# Single substitutions in a minibinder against a Plectosphaerella DUF7907 protein

The target is a DUF7907 domain-containing protein from Plectosphaerella.

Target sequence: MYSAMNAFITASLLSGFAMAGTTTTTYPSYLNDKSAGFELIAVVTNPATDLSPSVNFMSLTAFHDGAGRAFAGLSSDASTVWYLNGTENQIKDNEADLLTDAGTPPFPSGLDFNTHPNGIADLRVDAGPGTPGVGLTQIRDLFFLSAPEAPGTYVACREAIPYYQGKTFITVKHVDVGVPHGCAEIRLLPQCAELQNLPSDALASHEFAMPVPCHPSVRAWETSV

Starting binder sequence: MSDWDFSNNPDSWLAFLKMMGGDPNSPAYKELSEAIAAGKSREEIIAILKKHLKKMWRRRLAQ

Predicted structure:
Amino acid sequence: MYSAMNAFITASLLSGFAMAGTTTTTYPSYLNDKSAGFELIAVVTNPATDLSPSVNFMSLTAFHDGAGRAFAGLSSDASTVWYLNGTENQIKDNEADLLTDAGTPPFPSGLDFNTHPNGIADLRVDAGPGTPGVGLTQIRDLFFLSAPEAPGTYVACREAIPYYQGKTFITVKHVDVGVPHGCAEIRLLPQCAELQNLPSDALASHEFAMPVPCHPSVRAWETSV
Amino acid sequence: MSDWDFSNNPDSWLAFLKMMGGDPNSPAYKELSEAIAAGKSREEIIAILKKHLKKMWRRRLAQ
């Protein structure tokens, strides 16, 4: 406790003023907002396997690599707005689709888990519904993206992409085995974002883009408390 | 590069439907193919696409 806490102690007496309108004597266990749209922010869970430069706080981004085709990677500059497509019960049960809208007219592209025999899933974001069975895992007030198949973890790997003349990207995969050599173990945390309205000729639909818990700022959440 | 733009390319609408559900023998693919061959307008084609995508989503959401 420092001088800011002394000012905060004075503000704590203002809690008595708030109690005139509310009666709780404990802090809420849940402080996150809700939004239908969100970014997915990578948080490194094992610093020993992090990449250099760090992938911490990069955004899950759909990178175009063909007609109606994209791969899932990380970017510090660009971001993709995602939404979970499902009924409230499907989202609670991790039975939703994770979608984003792309193209002209906008069409839905889903996160698709292409699992290989070695237990590594490449992640596509091609036109279509993606792999069902996505949702949010909750640990107290922390929310992060689940996967259709558990157990496992998301990883960020360097990969040369032929569509971009062999340029190196940071791709995201899901693994049910140990973290591959040269990959960083990550969680993907939902950061609240606006889900834009669709034009009348859109092929996408937001009818079942249900609001979910999200962090106003993942970086602020991870670096302060 | 911009993502896939098929506003002015009707053959891309068949490719899109194939990616979404993939069955060339489906009623959806047949209806779309016939509409394209008949020279239906872009808005008529998009309406056909939206109809079949809505049905696919409703079935998926009923699970």
């Amino acid at each position: 406790m420092y001088s800011a806490m002394n000012a905060f102690i004075t503000a704590s007496l203002l809690s008595g003023f708030a109690m005139a309108g509310t009666t709780t004597t404990t802090y809420p266990s849940y402080l996150n907002d809700k939004s239908a749209g969100f970014e997915l922010i990578a948080v490194v869970t094992n610093p020993a396997t992090d990449l250099s430069p760090s992938v911490n706080f990069m955004s899950l981004t759909a990178f175009h690599d063909g007609a109606g085709r994209a791969f899932a990677g990380l970017s510090s500059d660009a971001s993709t707005v995602w939404y979970l497509n499902g009924t409230e019960n499907q989202i609670k049960d991790n039975e939703a689709d994770l979608l984003t809208d792309a193209g002209t007219p906008p069409f839905p592209s889903g996160l698709d888990f292409n699992t290989h025999p070695n237990g590594i899933a490449d992640l596509r974001v091609d036109a279509g519904p993606g792999t069902p069975g996505v949702g949010l895992t909750q640990i107290r007030d922390l929310f992060f993206l689940s996967a259709p198949e558990a157990p496992g973890t998301y990883v960020a790997c360097r990969e040369a992409i032929p569509y971009y003349q062999g340029k190196t990207f940071i791709t995201v995969k899901h693994v049910d085995v140990g973290v591959p050599h040269g990959c960083a173990e990550i969680r993907l945390l939902p950061q609240c974002a606006e889900l834009q309205n669709l034009p009348s000729d859109a092929l996408a639909s937001h009818e079942f883009a249900m609001p979910v818990p999200c962090h106003p700022s993942v970086r602020a959440w991870e670096t302060s408390v | 590069m911009s993502d896939w733009d098929f506003s002015n390319n009707p053959d891309s609408w068949l490719a899109f439907l194939k990616m979404m559900g993939g069955d060339p023998n489906s009623p959806a693919y047949k209806e779309l193919s016939e509409a394209i061959a008949a020279g239906k307008s872009r808005e008529e084609i998009i309406a056909i696409l939206k109809k079949h995508l809505k049905k696919m989503w409703r079935r998926r959401l009923a699970q």

All structures and effects on binding come from computer modelling, not from measurement.

Trial 1. Lys50Glu replaces a lysine in the binder's third helix that hydrogen-bonds to the backbone of target Ser200. Predicted affinity falls sharply, and the working design remains the starting sequence. The variant cannot be placed reliably on the target. Glutamate cannot donate a hydrogen bond to a backbone carbonyl, and its charge may be repelled by the neighboring target Asp201.

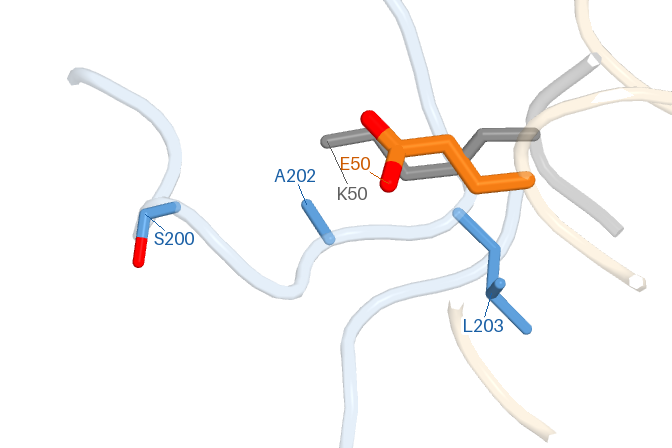
Lys50Glu near target Ser200, Ala202 and Leu203, with the old side chain in gray, the new one in orange and target residues in blue. These views use one predicted model apiece and draw its polar contacts as dashes; the description keeps to bonds found in a majority of the models.

Trial 2. Asp3Asn neutralizes a residue in the binder's N-terminal loop that lies against target Gly103. Predicted affinity is essentially unchanged, and Asp3 stays. The asparagine makes no persistent target contact, and the hydrogen bond from the binder's Leu61 backbone to target Gln90 disappears. Neither seems to matter much in this design.

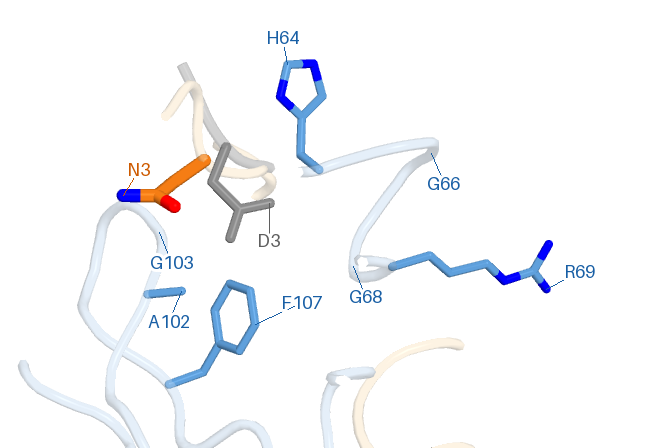
Asp3Asn with target His64, Gly66, Ala102 and Gly103.

Trial 3. Leu53Val shortens a third-helix side chain that rests on target Leu203. The substitution is computed to be neutral and is not adopted. Valine only grazes Leu203, but binder Phe6, Phe16 and Leu49 also contact that residue in the working design and may compensate.

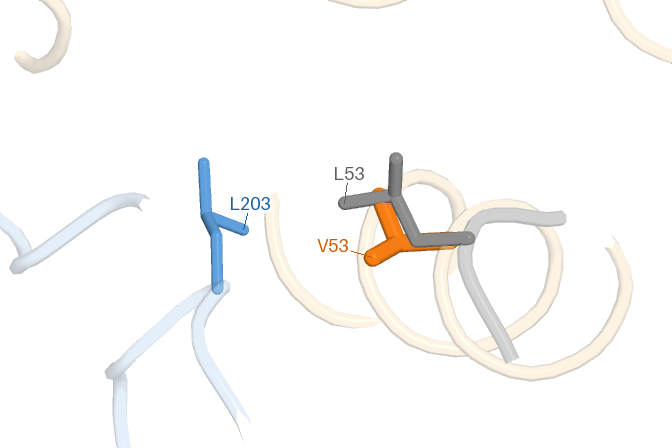
Leu53Val beside target Leu203.

Trial 4. Ile46Lys puts a charge into the third helix where isoleucine sits against target Asp201. It is predicted to destabilize the complex severely and is discarded. No dependable binding mode emerges. Although lysine could in principle pair with aspartate, the position probably needs nonpolar bulk, either against the target or within the binder's own fold.

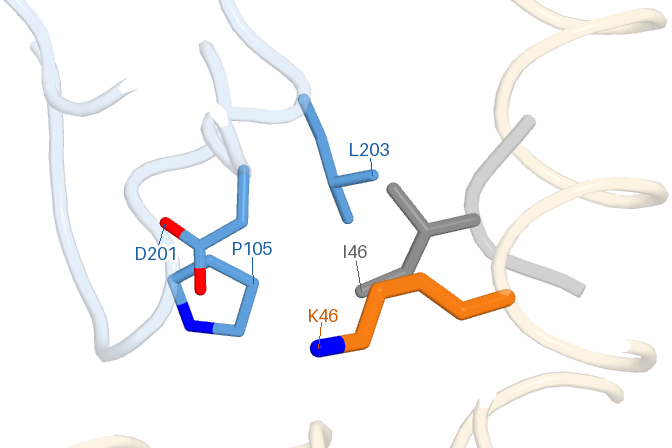
Ile46Lys with target Pro105, Asp201 and Leu203.

Trial 5. Arg60Tyr alters the end of the third helix, where arginine forms a salt bridge with target Asp97, hydrogen-bonds to the Gly130 backbone and lies along Pro129 and Pro132. The variant is expected to be a weaker binder, so Arg60 is retained. Its placement on the target is uncertain. A rigid, neutral ring cannot replace the ion pair, which may explain the loss.

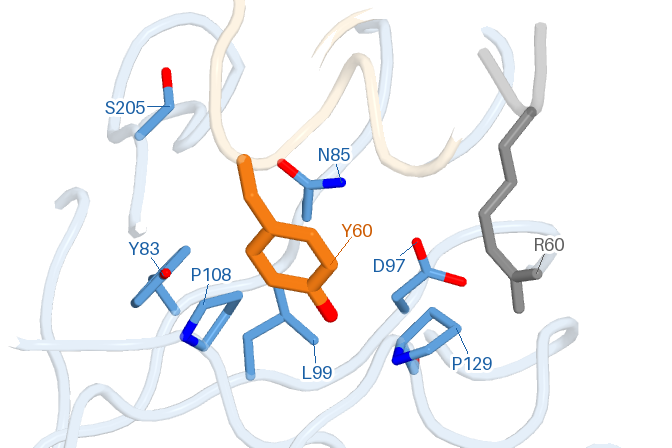
Arg60Tyr, overlaid on the working design's pose, near target Asp97, Leu99 and Pro129.

Trial 6. Arg42Gln removes a third-helix arginine that forms a salt bridge with target Asp201. Predicted affinity holds about level, and the working design is unchanged. Glutamine has no lasting target contact, and hydrogen bonds from binder Arg60 to target Gly130 and from binder Leu61 to target Gln90 also lapse. The salt bridge appears dispensable, perhaps because water competes for both charges.

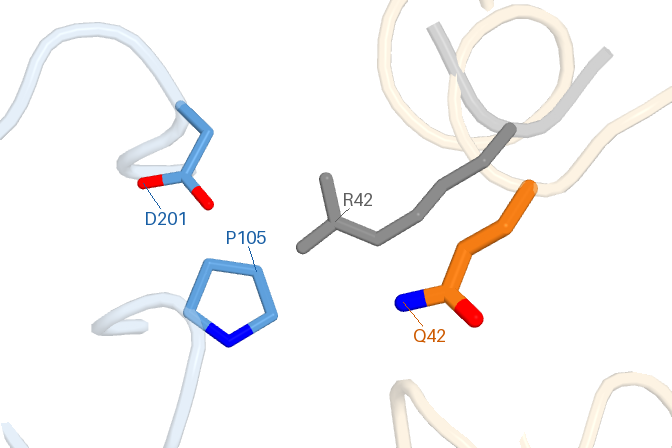
Arg42Gln with target Pro105 and Asp201.

Trial 7. Leu49Met exchanges another third-helix residue in contact with target Leu203. It is predicted to strengthen binding and enters the working design. Methionine touches the same residue, so the contacts alone do not explain the gain. Its flexible, unbranched chain may fit Leu203 more closely.

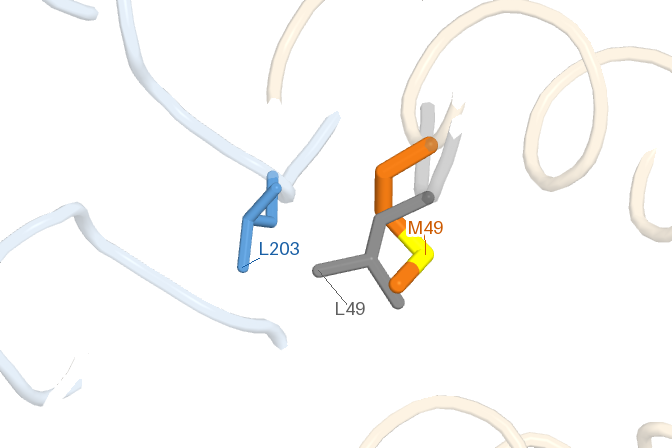
Leu49Met beside target Leu203.

Trial 8. Arg60Lys keeps the positive charge at a position that engages target Asp97, Pro129 and the Gly130 backbone. Predicted affinity falls, and the substitution is rejected. Lysine preserves the salt bridge and the Pro129 contact but loses the hydrogen bond to Gly130. Charge alone seems insufficient: arginine's broad guanidinium group can serve several partners at once.

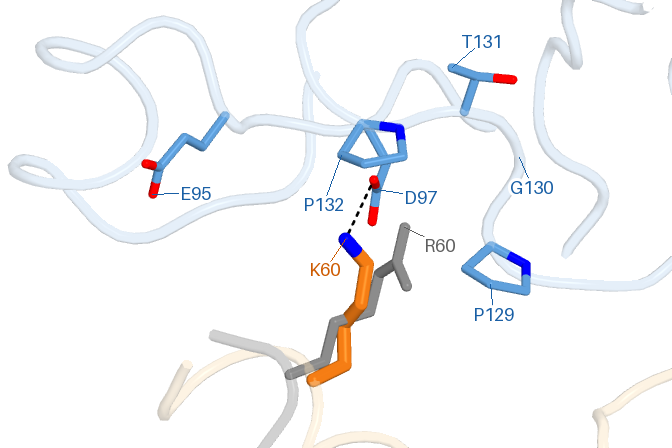
Arg60Lys with target Asp97, Pro129, Gly130 and Pro132.

Trial 9. Leu61Glu acts near the binder's C-terminus, where leucine contacts target Gly86 and Phe208 and hydrogen-bonds through its backbone to Gln90. The result is computed to be unfavorable, and Leu61 stays. The modelled complex is too uncertain for contacts to be assigned. Repulsion from the nearby target Asp97 is a plausible cause.

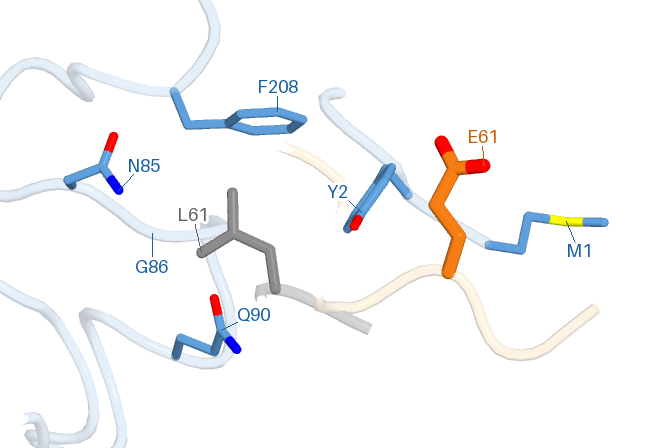
Leu61Glu, overlaid on the working design's pose, near target Asn85, Gly86, Gln90 and Phe208.

Trial 10. Asp3Met revisits the N-terminal loop, where the aspartate now hydrogen-bonds to target His64 and touches Gly66 and Ala67. It is predicted to weaken binding and is set aside. Methionine merely brushes His64, while binder Trp4 loses target Ala67 and binder Arg60 loses its bond to target Gly130. Since asparagine was tolerated earlier, a small polar side chain may matter more here than the charge.

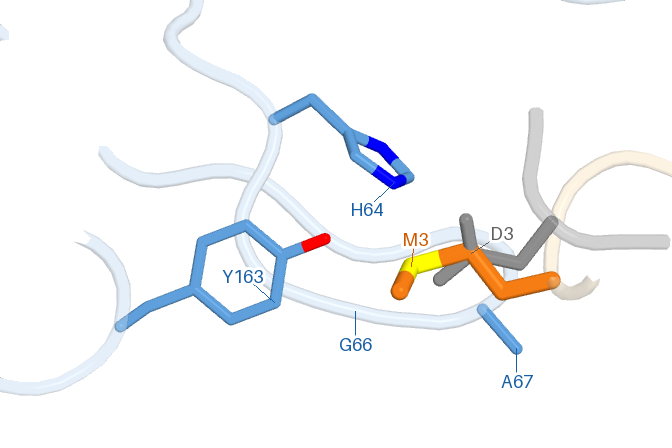
Asp3Met with target His64, Gly66 and Ala67.

Trial 11. Leu61Arg places a positive charge at the site that contacts target Gly86, Gln90 and Phe208. Predicted affinity rises, and Arg61 joins Met49 in the working design. The arginine keeps Gly86 and Phe208, extends to Asn85 and Thr87, hydrogen-bonds to Gln90 and forms a salt bridge with Asp97. Elsewhere, binder Asp3 gains contact with target Gly103, binder Met20 with target Pro129, and the binder's Arg60 backbone bonds to target Gln90. Arginine's long stem probably does the work of leucine while its tip reaches the acidic residue, consistent with the opposite result for glutamate.

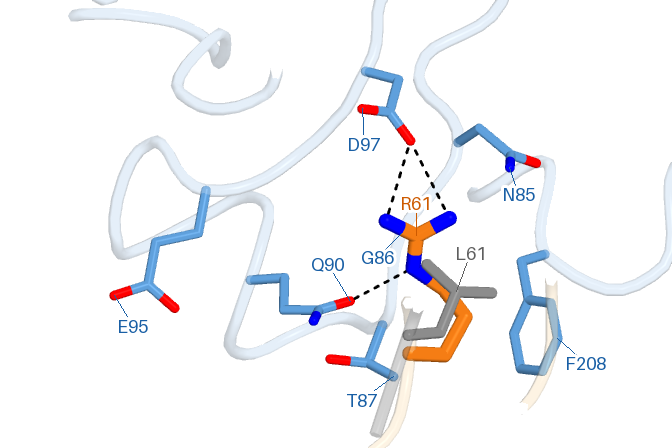
Leu61Arg with target Asn85, Gly86, Thr87, Gln90, Asp97 and Phe208.

Trial 12. Trp4Leu shrinks an N-terminal loop residue that lies against target Ala67, Gly68 and Phe107 and shares a backbone hydrogen bond with Thr104. The substitution is predicted to stabilize the complex and is carried forward. Leucine retains the nonpolar contacts, but binder residues 4 to 6 let go of target Thr104, and binder Asp3 leaves target Gly103. These losses do not account for a gain; the smaller side chain may simply settle more easily beside Phe107.

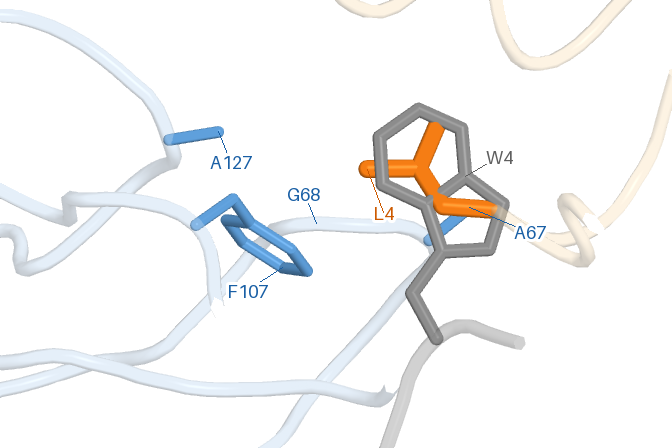
Trp4Leu, with the earlier binder overlaid on the new pose, near target Ala67, Gly68 and Phe107.

Trial 13. Ser2Ala removes a hydroxyl from an N-terminal residue that only skims target Ala67. Predicted affinity falls steeply, so Ser2 is kept. Alanine has just a marginal contact with target His64. Such slight contacts do not explain the size of the effect, which might reflect a change in the loop's conformation.

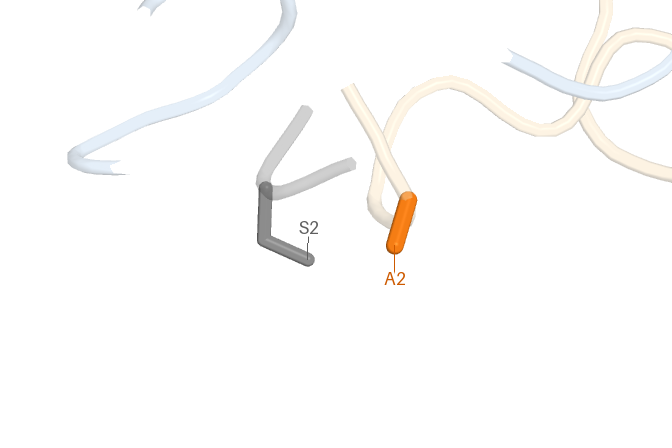
Ser2Ala, with the earlier binder overlaid on the new pose and no target residue close enough to draw.

Trial 14. Met20Phe introduces a ring in the binder's first helix, where methionine meets target Pro108 and Gly128. The variant is expected to be a much weaker binder and is dropped. Phenylalanine keeps both contacts and adds Pro129, but binder Phe6 loses target Phe107 and binder Phe16 loses target Pro108. The rigid ring probably displaces its neighbors at a spot that suits a pliable side chain.

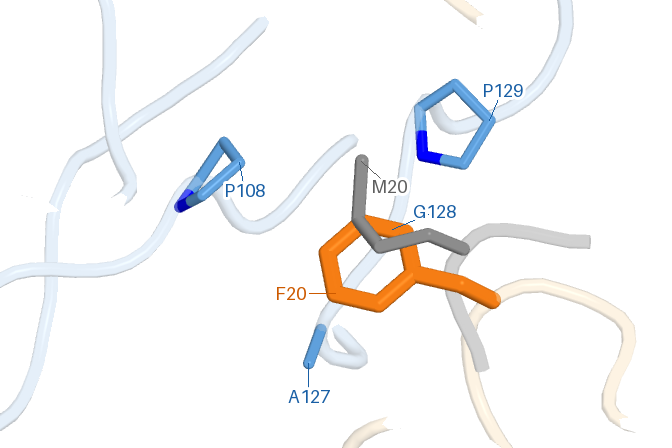
Met20Phe with target Pro108, Ala127, Gly128 and Pro129.

Trial 15. Trp57Gly deletes a third-helix side chain that covers target Leu99, Pro108 and Pro129. It is computed to be strongly unfavorable, and Trp57 remains. The variant has no well-defined position on the target. Removing the indole probably leaves this nonpolar patch unfilled, and glycine may also loosen the helix.

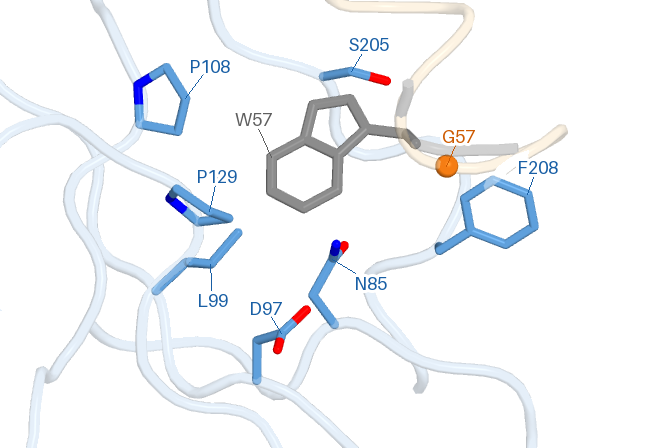
Trp57Gly, overlaid on the working design's pose, near target Leu99, Pro108 and Pro129.

Trial 16. Arg60Lys is tested again, now alongside Leu4 and Arg61, with Arg60 engaging target Asp97, Pro129, Gly130 and Pro132 and bonding through its backbone to Gln90. It is predicted to weaken binding greatly and is not kept. Lysine maintains the Asp97 salt bridge and the Gln90 bond but loses Gly130 and both prolines. Binder Arg61 gains packing against target Gln90, while binder Leu4 loses target Phe107. The additional arginine evidently does not compensate, which again suggests that position 60 depends on shape as well as charge.

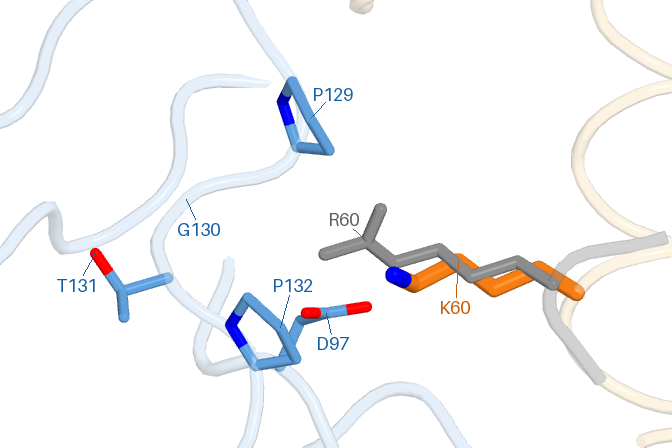
Arg60Lys with target Asp97, Pro129, Gly130 and Pro132.

Trial 17. Phe6Lys replaces an N-terminal loop aromatic that contacts target Pro105, Phe107 and Leu203. Predicted affinity falls markedly, and the working design keeps Phe6. Lysine finds no stable partner on the target. Binder Asp3 and Leu4 form hydrogen bonds with target Thr104, but binder Leu4, Trp13 and Phe16 lose target Gly68, Leu203 and Pro108, respectively. The ring likely organizes a nonpolar cluster that a charged side chain cannot support.

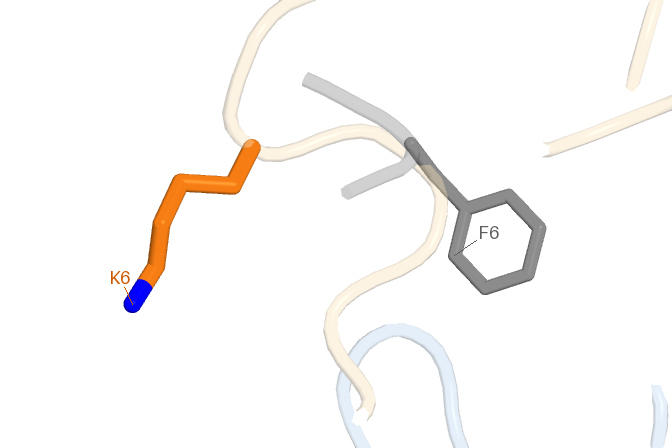
Phe6Lys, with the earlier binder overlaid on the new pose and no target residue close enough to draw.

The best design overall carries Trp4Leu+Leu49Met+Leu61Arg. It is expected to be a much stronger binder than the starting design, and its interface is modelled with confidence.

Final binder sequence: MSDLDFSNNPDSWLAFLKMMGGDPNSPAYKELSEAIAAGKSREEIIAIMKKHLKKMWRRRRAQ

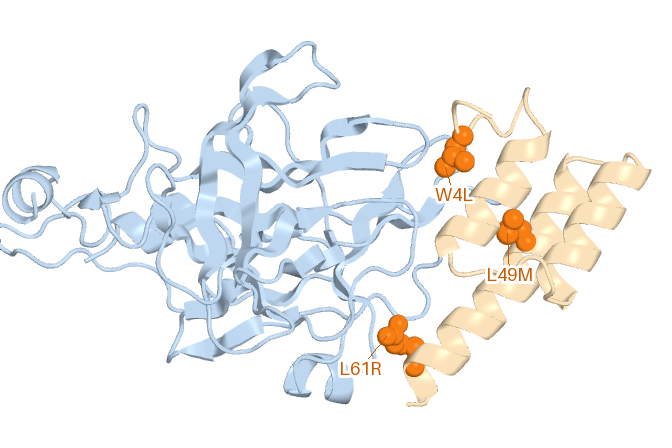
The final complex, with the target in pale blue, the binder in pale orange and the Trp4Leu, Leu49Met and Leu61Arg side chains as orange spheres.

The predictions favor a binder that covers the target's nonpolar surface with well-fitted side chains. Binder Phe6 meets target Pro105, Phe107 and Leu203, and binder Trp57 meets target Leu99, Pro108 and Pro129; both positions appear to need a large hydrophobic group. Binder Trp13, Phe16 and Met19 extend this surface but were not varied. Greater bulk is not always preferred: leucine is favored over tryptophan at binder position 4, and methionine over phenylalanine at 20. Beside target Leu203, methionine is favored over leucine at binder position 49, while 53 tolerates valine.

Around target Asp97, the predictions favor arginine at both binder positions 60 and 61, pairing with the acid while reaching the Pro129–Pro132 loop and Phe208, respectively. Near target Ser200 and Asp201, they favor keeping binder Lys50 and Ile46, whereas the Arg42 salt bridge appears optional. At the binder's N-terminus, they favor Ser2, for unclear reasons, and a small polar residue at position 3. The substitutions to avoid are glutamate at binder position 50 or 61, lysine at 6 or 46, lysine or tyrosine at 60, and loss of the Trp57 ring.